# Mutating a minibinder against a Chitinophaga enzyme

The starting design was a helical minibinder of 63 residues, lying against the strands and loops of an acetyltransferase-like isoleucine patch superfamily enzyme from Chitinophaga ginsengisoli. Binding was never measured; all structures and outcomes here are computed predictions.

Target sequence: MVANTKRAMEITDRINRLTFNDADEIRALFSELICKSVDKNFLLLPPFYTAGGDEIRVGRNVFINQNCTLYDLGGLDIGDDVMIGPNVSIITTGHPLDPSPRRAVTIGRPIVIEKNVWIAASTTIIGGDDRSKLSCSYRRCGHQGRSRECACWWKSRACYS

Starting binder: MLDLIKVMMRFIKERIDEEEENGGDPEEIKEEKKQFKKLEKMLKNGELDELLAAVIQMMQSMM

The predicted pose of the binder on its target:
């Protein structure tokens, strides 16, 4: 736990010293952060913050805008063709494993951002205590019988379960 | 990177169309359509580095 947090902070410190013109280097550092390869079309604009990073999965053609915080302790799966607006917070609910033999530790609930979703600026997505996966999908907002399906893409809106 | 830009432009177009369908501000929609046509021209001209920056800027302005 502490060692992984320190590792993640050191990597994000390096990412956060880079700019728009350093996309290949940022992609390499992000791959190191999440301990997985990333798609060559992946684009992230610093600054970026995470808890550990190693519970993040990203699909193809993902864009993450500036000042996002993805706290991944419960697992975070980002689908293909997802656009994440600036200043977005995605917080998986999770508890660290307790080494005490007297306590059960609840592992956090994963959040799934489905493919083809645009998360609006300043959205906060928080997982609940429910053991089911949480998901967020793009919905059109309108008054033509579909207005109640809109959740994740409007400014100041968030996906909940 | 071209694939990412195309995905971004698809989202922009879909949002403009939705705003128009939902009775959004006509002057704002007109300006957005004008800006999107500029992005399409940059794509046709092969100005990909400039296009990526312009697409990101337009997405930010639509939030």
């Amino acid at each position: 736990m502490v060692a992984n947090t320190k590792r993640a902070m050191e990597i994000t410190d390096r990412i956060n010293r880079l700019t728009f013109n350093d996309a290949d280097e940022i992609r390499a550092l992000f791959s190191e952060l999440i301990c997985k390869s990333v798609d060559k079309n992946f684009l992230l604009l610093p600054p970026f913050y995470t808890a550990g990073g190693d519970e993040i999965r990203v699909g193809r053609n993902v864009f993450i805008n500036q000042n996002c915080t993805l706290y991944d302790l419960g697992g975070l799966d980002i689908g293909d063709d997802v656009m994440i607006g600036p200043n977005v917070s995605i917080i998986t609910t999770g508890h660290p494993l307790d080494p005490s033999p007297r306590r059960a530790v609840t592992i956090g609930r994963p959040i799934v951002i489905e493919k083809n979703v645009w998360i609006a600026a300043s959205t906060t997505i928080i997982g609940g205590d429910d053991r089911s996966k949480l998901s967020c999908s793009y919905r059109r907002c309108g008054h033509q019988g579909r207005s109640r399906e809109c959740a994740c893409w409007w400014k100041s809106r968030a996906c909940y379960s | 990177m071209l694939d990412l830009i195309k995905v971004m432009m698809r989202f922009i177009k879909e949002r403009i169309d939705e705003e128009e369908e939902n009775g959004g501000d006509p002057e704002e929609i007109k300006e957005e359509k004008k800006q999107f046509k500029k992005l399409e021209k940059m794509l046709k001209n092969g100005e990909l580095d400039e296009l990526l920056a312009a697409v990101i800027q337009m997405m930010q302005s639509m939030m």

The binder's first helix laid Leu4, Val7, Met8 and Phe11 around target Met83, while its Arg10 formed a salt bridge with target Asp81. From the third helix, Leu52, Ile56 and Met59 covered a hydrophobic stretch that included target Phe20, Phe63 and Trp118.

Each mutant was compared with the parent sequence, meaning the best design so far. Residues belong to the binder unless identified as the target's.

## Threonine for Val7, tyrosine for Glu18

Following these mutations, the complex showed essentially unchanged predicted binding, and neither was kept. Thr7 hydrogen-bonded to target Asn61, where valine had packed, but the Arg10 salt bridge disappeared and Tyr18 lost glutamate's contact with target Cys141. Gains and losses may have balanced.

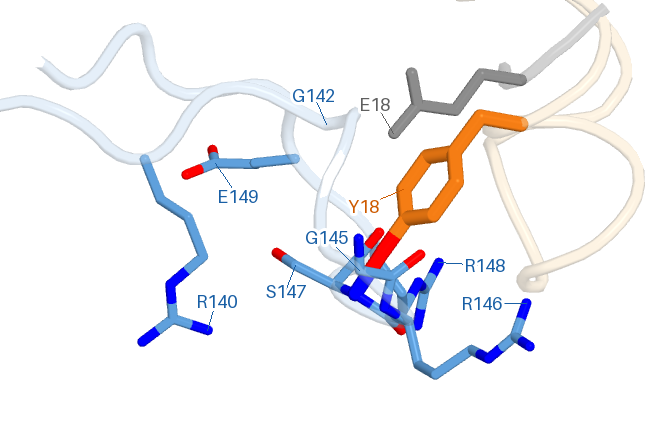
Tyrosine (orange) in place of Glu18 (gray), with target Arg140 and Arg146 (blue). In every panel, a dashed line is a polar contact in that particular model; some don't hold up in repeat predictions, and the text doesn't count them.

## Arginine for Met1, lysine for Phe11

Our calculations indicated that this pair disfavored complex formation. Arg1 preserved the backbone hydrogen bond to target Asn41. Lys11 gained hydrogen bonds to target Asp81 and Asn116 but lost phenylalanine's contact with target Val117. Either mutation could have been responsible.

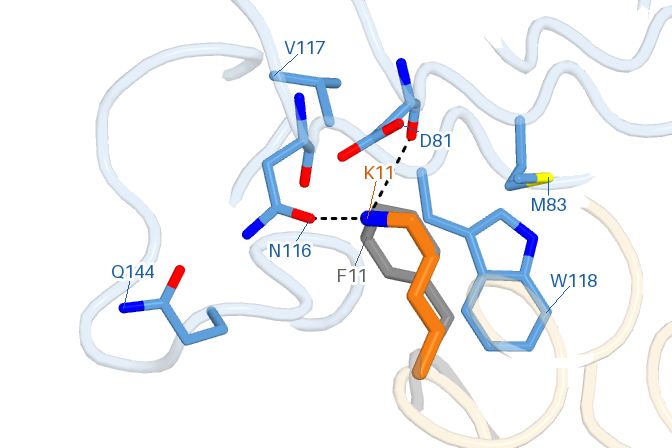
Lysine in place of Phe11, with target Asp81, Asn116 and Trp118.

## Glutamine for Val7, tyrosine for Phe11

With these mutations, predicted binding was far worse. Both original side chains had rested on target Met83, and the mutant could not be placed reliably. Extra bulk and polarity may have suited that hydrophobic patch poorly.

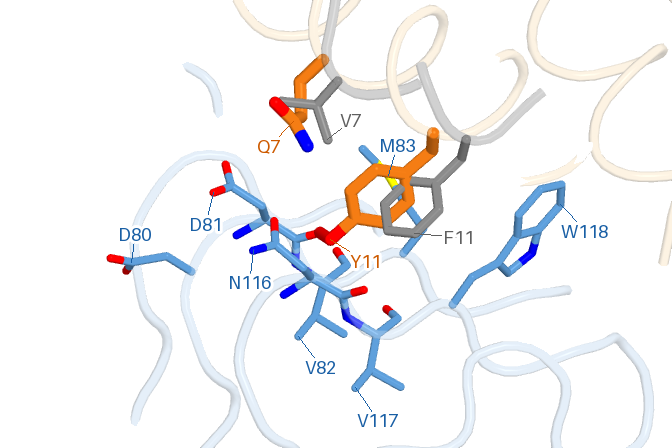
Glutamine and tyrosine in place of Val7 and Phe11, with target Asp81 and Met83.

## Glutamine for Glu18, glutamate for Gln60

After these swaps, modelled binding was about the same. Glu60 retained the hydrogen bond to target Asn65, which either side chain can accept. Gln18 left target Cys141 and only grazed target Tyr138.

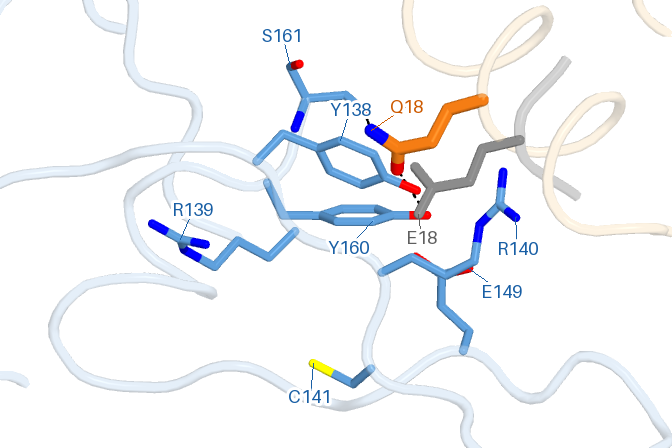
Glutamine in place of Glu18, with target Tyr138 and Cys141.

## Methionine for Phe11, aspartate for Glu21

The calculations indicated that this pair was roughly neutral. Met11, hydrophobic like phenylalanine, still lay against target Met83 and Trp118. The binder shifted, bringing Met62 onto that tryptophan, while position 21 remained without a lasting contact.

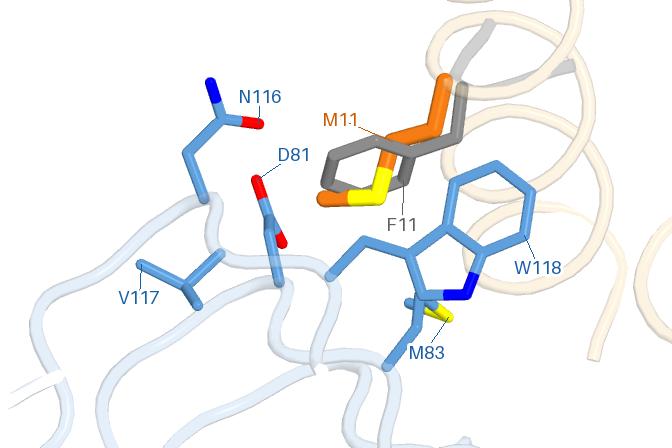
Methionine in place of Phe11, with target Met83 and Trp118.

## Tyrosine for Arg15, leucine for Ala53

Under these mutations, predicted binding was better, and this mutant became the parent sequence. Tyr15 kept arginine's contact with target Trp118 and added target Arg140, plausibly a better neighbor for an aromatic ring than for another positive charge. Leu53 settled against target Phe20, which alanine had scarcely reached. The credit could not be divided.

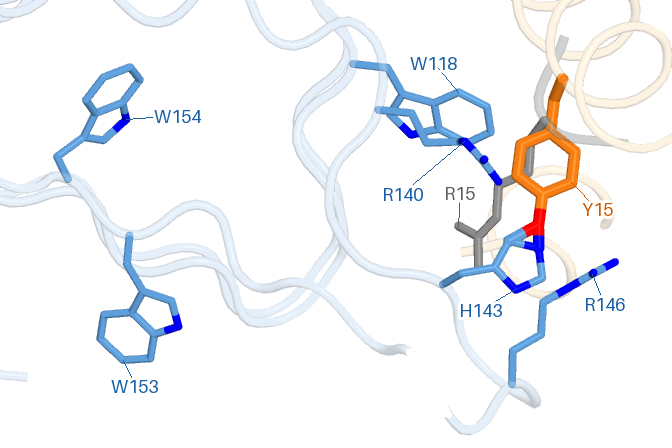
Tyrosine in place of Arg15, with target Trp118 and Arg140.

## Alanine for Leu2, lysine for Leu53

Following these mutations, computed binding hardly changed, so the parent sequence stayed. Ala2 lost only a glancing contact with target Asn41. Lys53 still leaned on target Phe20, perhaps using its hydrocarbon stem as leucine had used its branches.

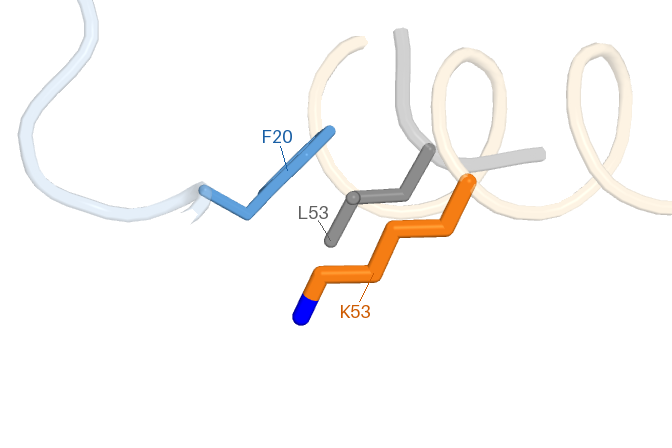
Lysine in place of Leu53, with target Phe20.

## Arginine for Val7, isoleucine for Met63

Our calculations indicated that these mutations strongly disfavored complex formation. No dependable arrangement emerged. Arginine may have been too large for valine's place among target Asn61, Asp81 and Met83, although Met63 had also supplied contacts, with target Trp118, Ala120 and Arg140.

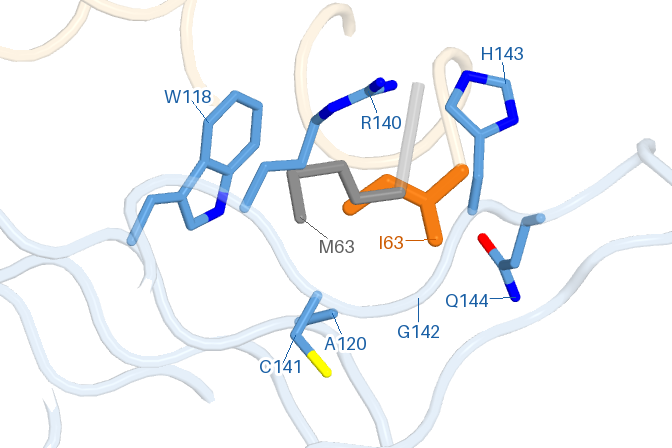
Isoleucine in place of Met63, overlaid on the parent's pose, with target Trp118, Ala120 and Arg140.

## Threonine for Val7, phenylalanine for Tyr15

With this pair, predicted binding was largely unaffected. Thr7 again hydrogen-bonded to target Asn61, and the Arg10 salt bridge again vanished. Phe15 retained tyrosine's contacts with target Trp118 and Arg140, suggesting that the ring mattered more than the hydroxyl.

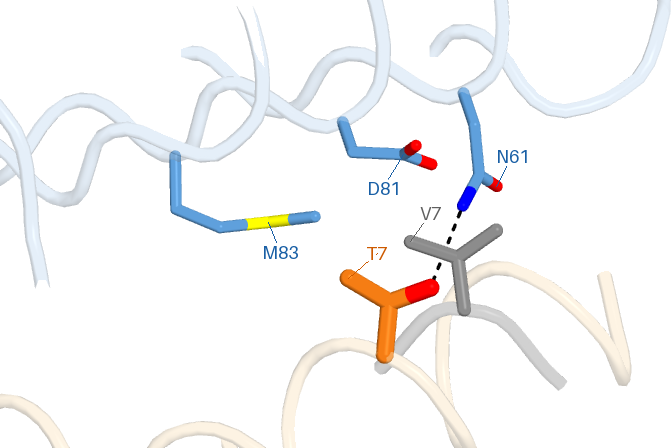
Threonine in place of Val7, with target Asn61, Asp81 and Met83.

## Tyrosine for Phe11, histidine for Leu52

Following these mutations, the complex showed severely impaired predicted binding. Tyr11 gained hydrogen bonds to the target backbone at Asp81, Asn116 and Val117, but stopped packing against the last. His52 kept leucine's contact with target Phe20 and lost target Leu43. The new bonds may not have repaid the cost of burying polar groups.

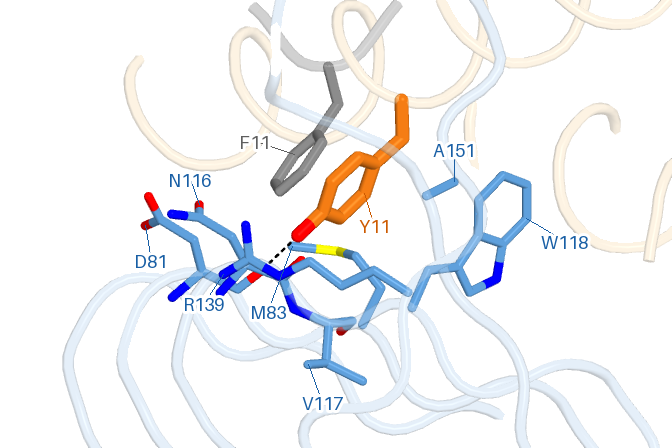
Tyrosine in place of Phe11, with target Asp81, Asn116 and Val117.

## Glutamate for Asp3, lysine for Phe11

The calculations showed this pair to be about neutral. Position 3 still just brushed target Asn41 and Asn61. Lys11 kept packing against target Met83 and Trp118 and hydrogen-bonded to the target backbone, while Glu18 gained a salt bridge with target Arg139. Lysine's earlier, poorer result had involved a different parent and partner mutation.

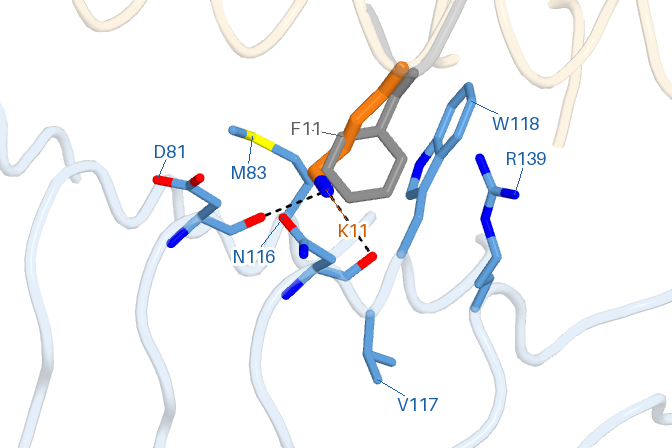
Lysine in place of Phe11, with target Met83, Trp118 and Arg139.

## Threonine for Met8, valine for Leu52

Under these mutations, modelled binding was far worse, and the binder's placement was uncertain. Met8 had covered target Phe63 and Met83, and Leu52 target Phe20 and Leu43. The shorter replacements may have failed to reach them, and beta-branched residues also tend to suit helices less well.

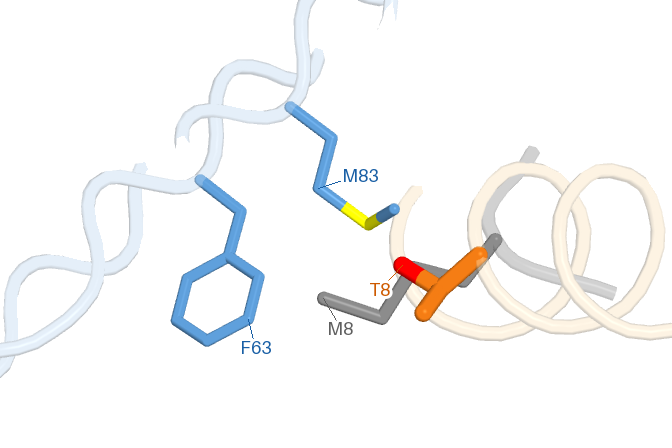
Threonine in place of Met8, with target Phe63 and Met83.

## Methionine for Arg10, valine for Met63

After these mutations, the complex showed impaired predicted binding. Uncharged Met10 lost both the salt bridge to target Asp81 and a hydrogen bond to target Asn116. Val63 kept target Ala120 but no longer reached target Trp118 or Arg140. Either loss could explain the decline.

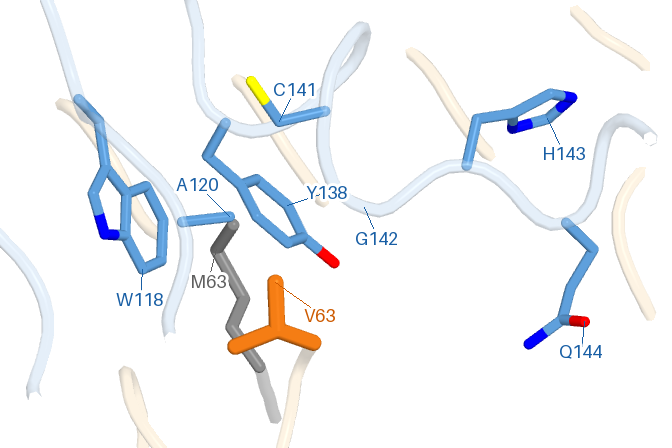
Valine in place of Met63, with target Trp118 and Ala120.

## Isoleucine for Val7, threonine for Met8

Our calculations indicated that this pair greatly disfavored complex formation. Both original residues had touched target Met83, and the mutant had no trustworthy pose. A second large decline with Thr8 hinted that methionine's reach mattered, though Ile7 might also have crowded its site.

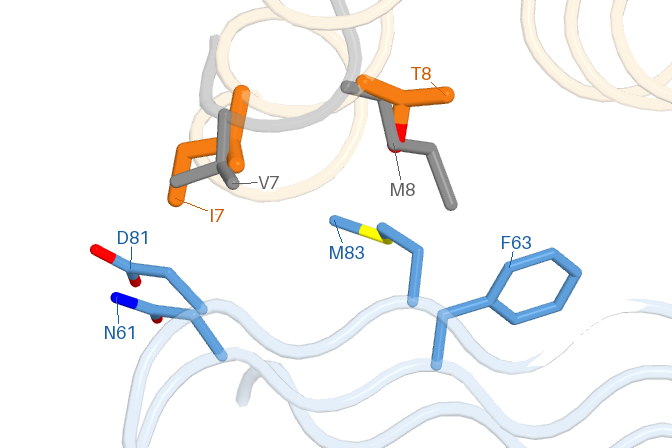
Isoleucine and threonine in place of Val7 and Met8, with target Phe63 and Met83.

## Threonine for Leu4, phenylalanine for Met59

With these mutations, predicted binding was worse. Thr4 hydrogen-bonded to the backbone of target Asn41 and traded target Met83 for target Phe63. Phe59 kept methionine's partners, target Met83 and Trp118. The binder shifted and Val7 lost target Asn61, suggesting a disturbed fit.

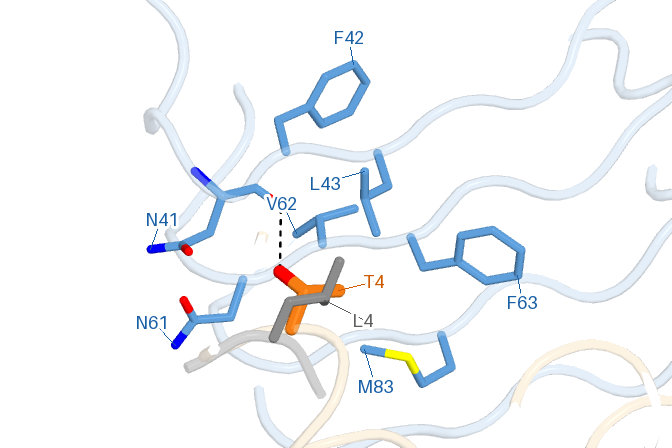
Threonine in place of Leu4, with target Asn41, Phe63 and Met83.

## Aspartate for Gln60, serine for Met63

Following these mutations, the complex showed improved predicted binding, and both were kept. Asp60 preserved the hydrogen bond to target Asn65 with a shorter side chain. Ser63 exchanged methionine's packing for a hydrogen bond to the backbone of target Ala121. Compact polar residues may suit this end of the interface, though neither was tested alone.

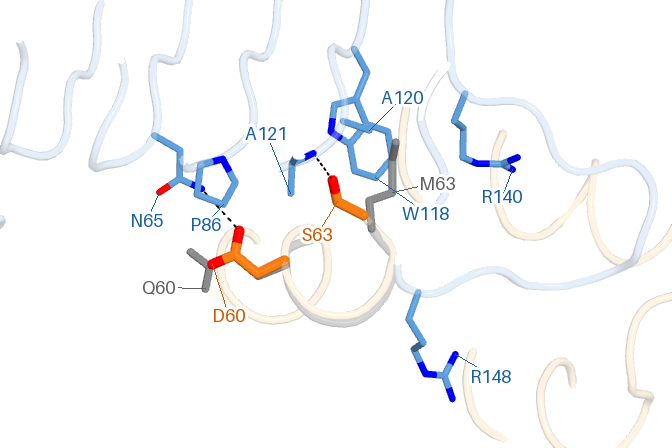
Aspartate and serine in place of Gln60 and Met63, with target Asn65 and Ala121.

## What this target wants from a binder

The best design carried Tyr15, Leu53, Asp60 and Ser63. It had a confidently modelled interface and was predicted to bind far better than the starting design.

Final binder: MLDLIKVMMRFIKEYIDEEEENGGDPEEIKEEKKQFKKLEKMLKNGELDELLLAVIQMMDSMS

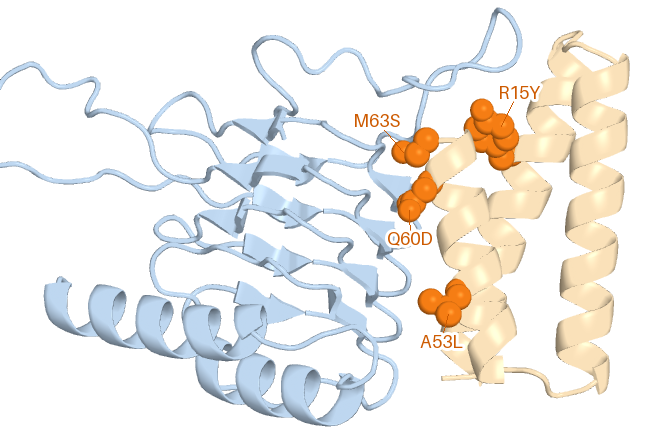
The final complex, with the target pale blue, the binder pale orange and the mutated side chains as orange spheres.

The predictions favored a hydrophobic core: Leu4, Val7, Met8, Phe11 and Met59 around target Met83, with Leu52 and Ile56 covering target Phe20, Leu43, Leu45 and Phe63. Position 7 appeared to need a small residue, valine or threonine, whereas position 11 accepted methionine and, in one setting, lysine.

Around that core, they favored an aromatic ring at 15 against target Trp118 and Arg140, enough length at 53 to reach target Phe20, and short hydrogen-bonding residues at 60 and 63. Arg10 seemed worth keeping, although its salt bridge could lapse without a net penalty.

Because mutations came in pairs, the warnings are inferences. The predictions argued most strongly against enlarging position 7, shortening Met8, placing tyrosine at 11, or making Leu52 smaller or more polar. Added hydrogen bonds within the core never came with a predicted improvement.